Researcher: The target is CoA pyrophosphatase, possibly one domain of it: MSLGSLKARLIERLHSPESWRPDADAERSDFDLNPGLTPDGKPLKPAAVLVPVIAHADGATVLLTRRADTLTSHSGQIAFPGGRHEAGETAVQTALREANEEVGLDPAAVEVLGIMPAYRTGTGFLITPVIGWIAAAPELTAQDGEVADIFEVPWDFLMNVANHQRGHMDPPEGPRRWFWAMPFENRYIWGVTAGMIRALHDRLYEDVPDPEAAAAEDAA

The starting binder is a nanobody: QWQLVESGGGLVQAGGSLRLSCTASGFTFSSYIMGWYRQTAGNEREWVAWINTNGITTYADSVKGRFTISRDNAKNTVYLQMNSLKPEDTAVYYCAAIYPDFDTNSQKIYWGQGTPVTVSS

Where does it sit?

Modeller: Across several target strands and loops. Numbering is sequential along each chain, not by an antibody scheme. The binder's CDR1 reaches target D170 and Y188, CDR2 hydrogen-bonds to target R166 and H168, and CDR3 lays P100 and F102 against the target's aromatic F179 and W190. These structures, like every gain, loss or neutral effect we discuss, are computed rather than measured.

Researcher: Each trial mutates the incumbent, the best binder so far. What does K108→R in CDR3 do?

Modeller: It is predicted to bind better and becomes the incumbent. Lysine has no lasting partner, whereas arginine rests against target L71, perhaps helped by its broad, flat end. Nearby, binder S106 gains a hydrogen bond to target Q77's backbone, although binder D103 loses its salt bridge to target R177.

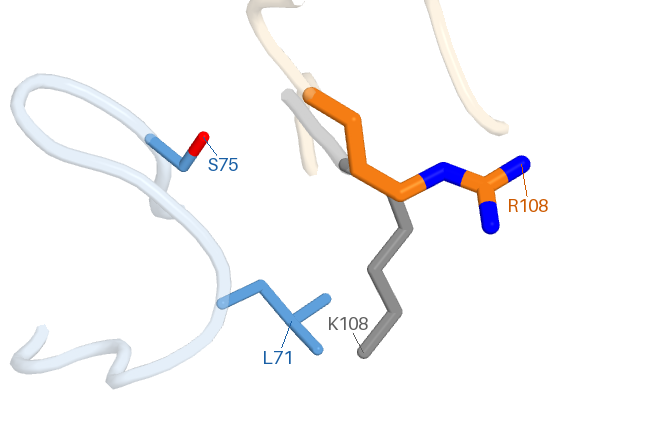
K108→R near target L71 and S75, with the old side chain gray, the new one orange and target residues blue. Dashes in these pictures mark polar contacts in a single prediction; only those that persist from model to model count as bonds in the text.

Researcher: What about P100→E with I109→Q, both in CDR3?

Modeller: A predicted loss, so the incumbent stays. Glutamate gives up proline's contact with target M169 and sits among target F179, Y188 and W190, probably a costly place for a charge. Glutamine loses position 109's backbone hydrogen bonds to target T72 and S75. Either mutation could be responsible.

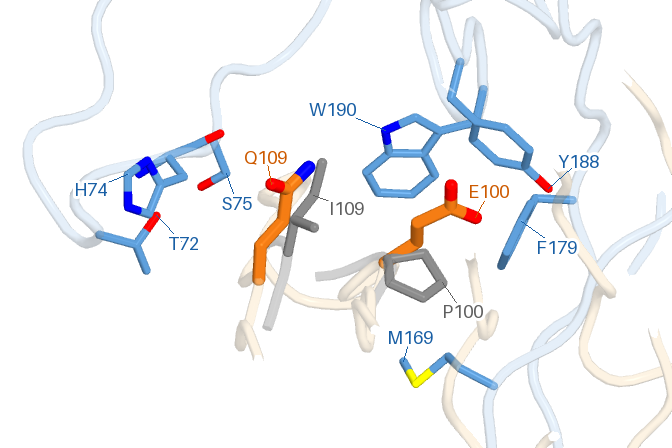
P100→E and I109→Q with target T72, S75, F179, Y188 and W190.

Researcher: And T53→V in CDR2?

Modeller: Predicted binding is about the same, and threonine stays. Valine has a similar shape and still touches target H168, but has no hydroxyl to hydrogen-bond with it. Those bonds appear dispensable, or are offset elsewhere.

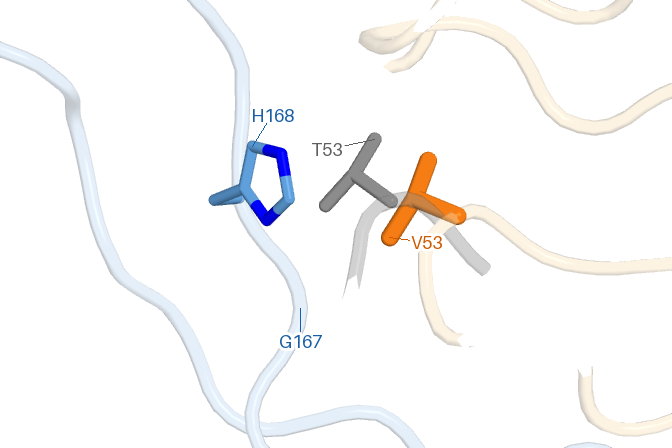
T53→V beside target G167 and H168.

Researcher: How does F102→M in CDR3 fare?

Modeller: The prediction is neutral, leaving the incumbent in place. Methionine keeps phenylalanine's contacts with target M169, R177 and F179, trading target W190 for D30. A flexible hydrophobic chain can apparently stand in for the ring.

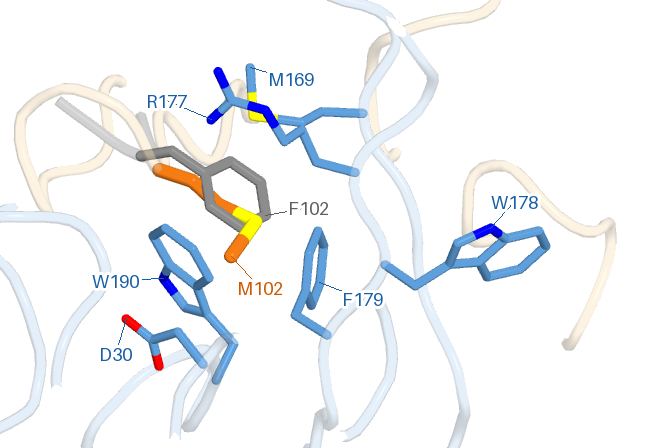
F102→M among target D30, M169, R177, F179 and W190.

Researcher: Suppose S31→H in CDR1 comes with F102→Y?

Modeller: There is no clear predicted change, and neither is kept. Histidine hydrogen-bonds to target D170's side chain, where serine bonds to its backbone. Tyrosine leaves target W190 but adds hydrogen bonds to target N34 and the D30 backbone. New bonds need not pay, since polar groups must give up water to form them.

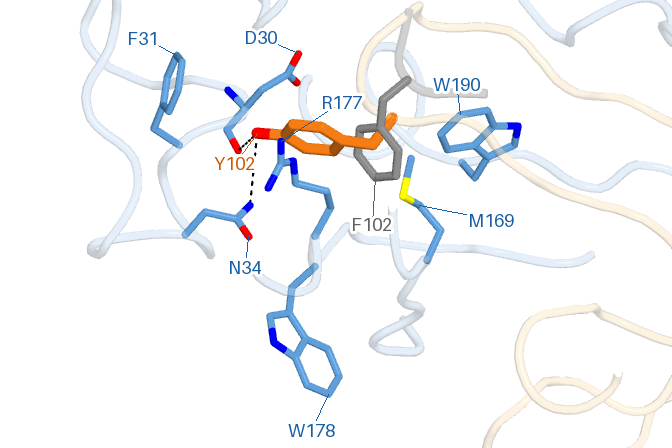
F102→Y with target D30, N34, M169, R177 and W190.

Researcher: What of N54→L and I56→L in CDR2, plus Y99→F in CDR3?

Modeller: That design is predicted to bind worse and is dropped. Asparagine hydrogen-bonds to target H168 and the R166 backbone, which its replacement only grazes. Binder positions 56 and 99 keep their respective target partners, Q165 and M169. That makes position 54 the likeliest cause, though it is not isolated.

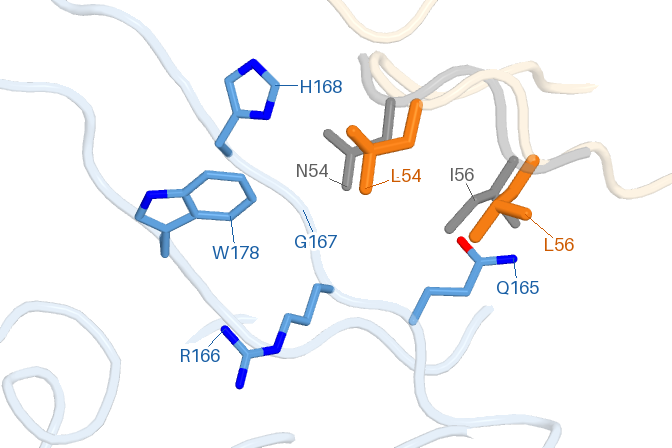
N54→L and I56→L alongside target Q165, R166 and H168.

Researcher: What happens with N105→G in CDR3?

Modeller: Predicted binding holds level, and asparagine remains. Glycine gives up a hydrogen bond to target T123 and contact with target V192, merely brushing target Q77 and W190. The asparagine side chain seems to add little overall.

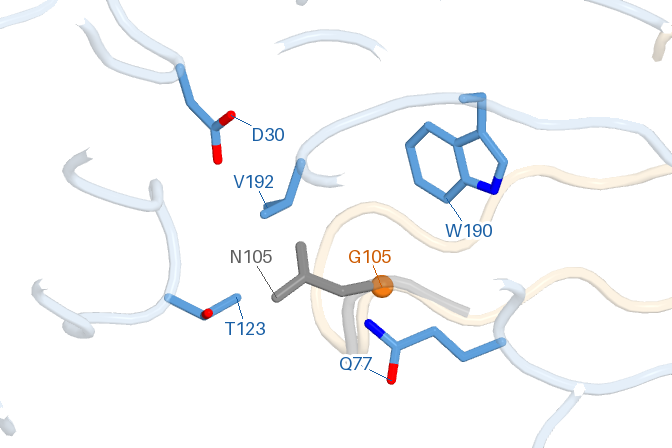
N105→G near target Q77, T123, W190 and V192.

Researcher: And F102→E?

Modeller: A large predicted loss, so it is discarded. The binder can no longer be placed reliably, leaving no new contacts to interpret. Phenylalanine lies against target M169, R177, F179 and W190, and a carboxylate plausibly suits that mostly nonpolar patch poorly, despite the arginine.

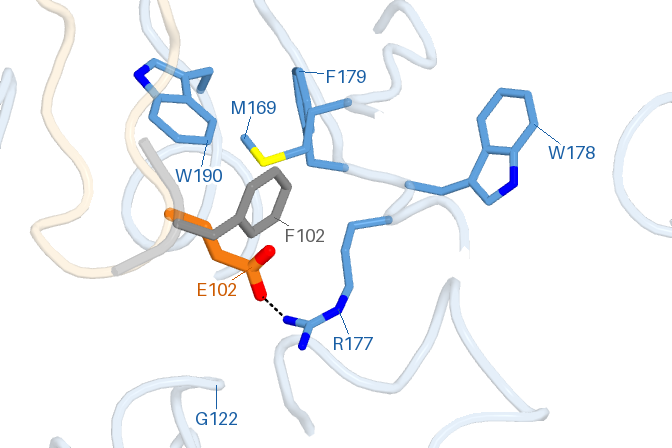
F102→E with target M169, R177, F179 and W190.

Researcher: How about S31→N together with N105→Q?

Modeller: The pair brings a predicted gain and is carried forward. Binder N31 retains the hydrogen bond to target D170's backbone and adds packing against target M169 and D170. The longer Q105 exchanges the bond to target T123 for one to target V192's backbone, and touches target Q77. Both may fit more closely, but the credit cannot be divided.

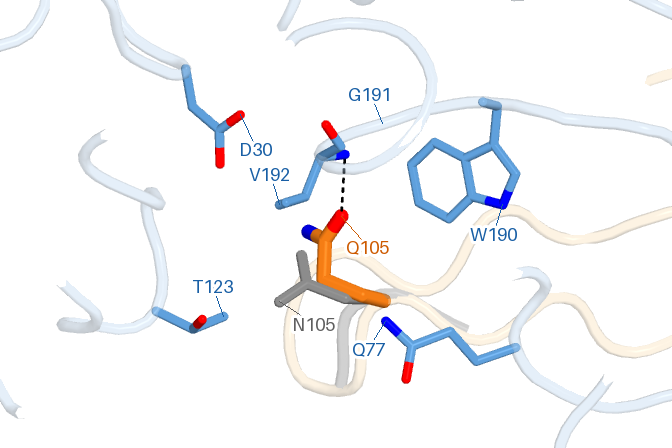
N105→Q near target Q77, T123 and V192.

Researcher: Take W50→L and T53→L in CDR2, with I109→D. What follows?

Modeller: They are predicted to bind worse, and none is retained. Removing tryptophan costs contact with target Y188 and a hydrogen bond to target E185's backbone. Binder L53 scarcely reaches target H168, and D109 loses contact with target H74. The interface thins in several places, any of which could matter.

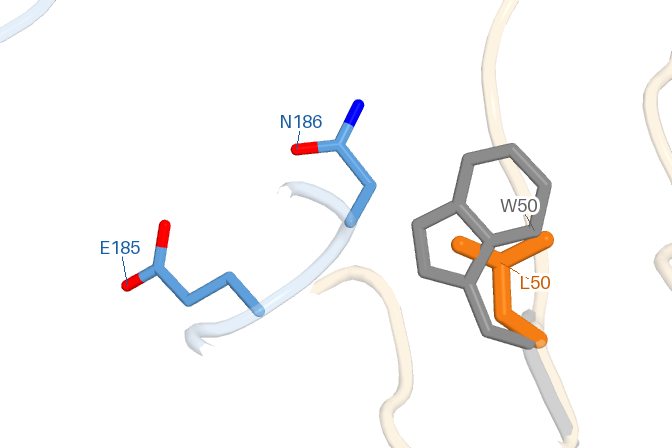
W50→L by target E185 and N186, with the old binder laid onto the new pose.

Researcher: What about F102→D with its CDR3 neighbour D103→E?

Modeller: The result is a predicted loss, and the incumbent stands. Aspartate at 102 forms a salt bridge with target R177 but loses the ring's contacts with target F179 and W190. Binder position 103 only skims target T123 with either side chain.

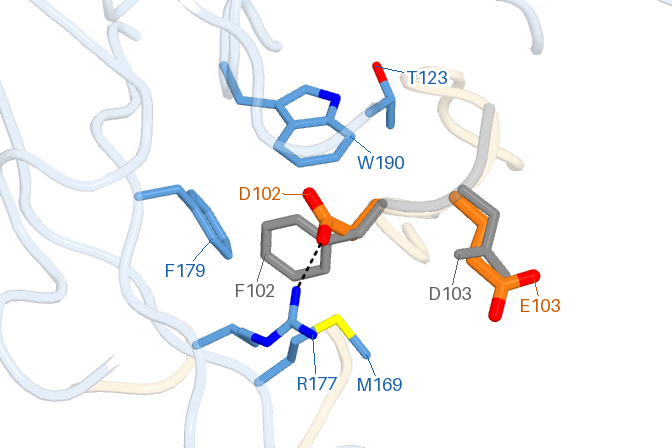
F102→D and D103→E with target T123, R177, F179 and W190.

Researcher: And P100→L?

Modeller: It makes little predicted difference and is not adopted in this trial. Leucine keeps proline's contacts with target F179 and W190 and also reaches target Y188. Losses elsewhere, including binder R108's contact with target L71, may cancel the benefit.

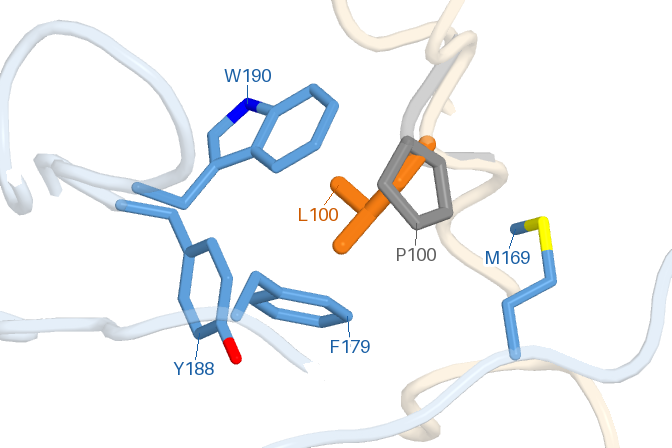
P100→L among target F179, Y188 and W190.

Researcher: What does D103→E do alone?

Modeller: Predicted binding is essentially unchanged, so aspartate stays. Either acid sits at the fringe of target T123. This points to F102→D as the cause of the earlier pair's loss, suggesting that a salt bridge cannot replace hydrophobic packing there.

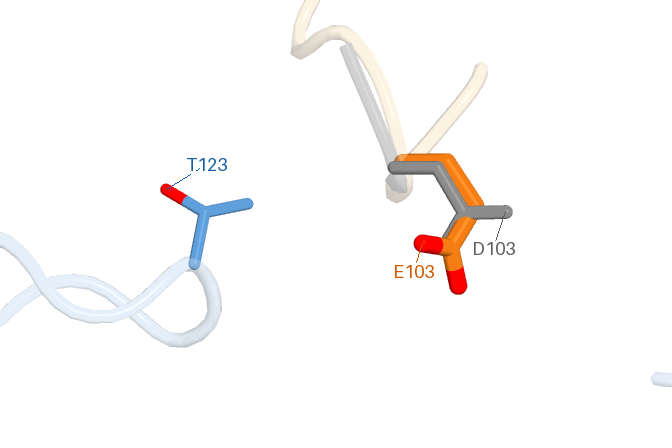
D103→E beside target T123.

Researcher: How does N54→S with Q105→N compare?

Modeller: A predicted tie, which leaves the incumbent as it is. Serine keeps the hydrogen bond to target H168 but not the one to target R166. Binder N105 bonds to target T123 again instead of the V192 backbone. This cautions against crediting glutamine alone for the earlier gain.

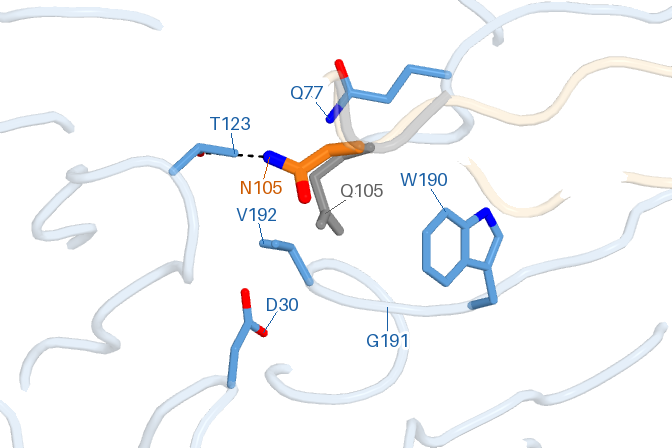
Q105→N near target Q77, T123 and V192.

Researcher: And Q105→L?

Modeller: This variant is predicted to bind worse and is set aside. Leucine touches target T123 and V192 but loses glutamine's hydrogen bond to the latter's backbone. Asparagine and glycine also lack that bond yet are tolerated in their trials, so the trouble may be a branched, nonpolar group in a partly polar spot.

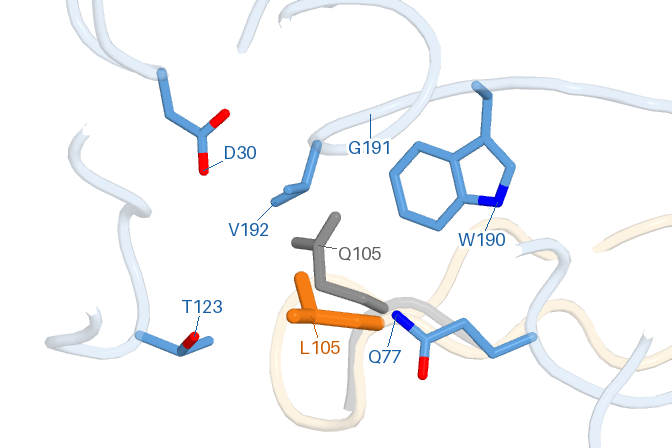
Q105→L near target Q77, T123 and V192.

Researcher: What comes of combining I33→V in CDR1, I56→P and P100→L?

Modeller: The combination is predicted to bind better and becomes the incumbent. Binder V33 still meets target Y188, P56 still meets target Q165, and L100 adds target Y188 to proline's partners. Binder N52 also gains a hydrogen bond to that tyrosine. Since P100→L alone is neutral, one or both companions seem necessary, though their unchanged contacts do not explain why.

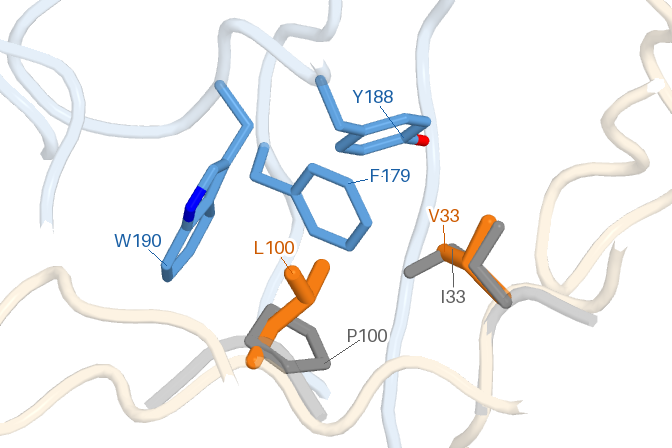
P100→L and I33→V with target F179, Y188 and W190.

Researcher: From there, what does L100→Y do?

Modeller: It gives a large predicted loss, so leucine stays. Tyrosine touches the same target residues, F179, Y188 and W190, so its partners alone offer no explanation. Its bulk may shift the binder, as CDR2 loses hydrogen bonds to the backbones of target E185 and H168.

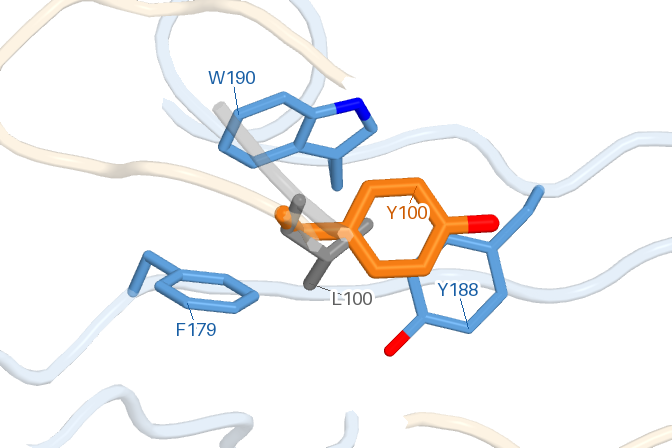
L100→Y among target F179, Y188 and W190.

Researcher: Which design is best overall?

Modeller: The one carrying S31→N, I33→V, I56→P, P100→L, N105→Q and K108→R. It has a confidently modelled interface and is predicted to bind far better than the start: QWQLVESGGGLVQAGGSLRLSCTASGFTFSNYVMGWYRQTAGNEREWVAWINTNGPTTYADSVKGRFTISRDNAKNTVYLQMNSLKPEDTAVYYCAAIYLDFDTQSQRIYWGQGTPVTVSS

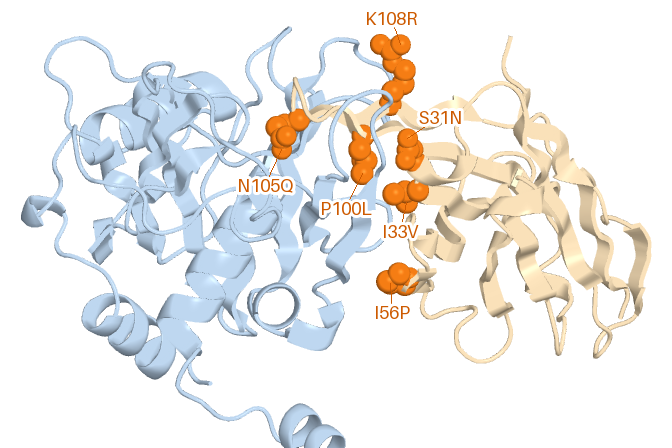
The final complex, with the target pale blue, the binder pale orange and side chains that differ from the start as orange spheres.

Researcher: So what does this target want from a binder?

Modeller: The predictions favor a hydrophobic centre over target M169, F179, Y188 and W190, ringed by hydrogen bonds. At binder position 100 that means leucine or proline, and at 102 phenylalanine, methionine or tyrosine, with V33 and W50 also covering target Y188.

Around that centre, they favor binder N31 against target D170, a small polar residue at 54 beside target H168, glutamine or asparagine at 105 near target V192, and arginine over lysine at 108. The evidence for positions 31, 33, 50 and 54, and for proline at 56, comes only from combined mutations. Valine at 53, glutamate at 103 and glycine at 105 are tolerated.

They argue against acids at 102, leucine at 105, and tyrosine or probably glutamate at 100, where side-chain size appears to matter as well as chemistry.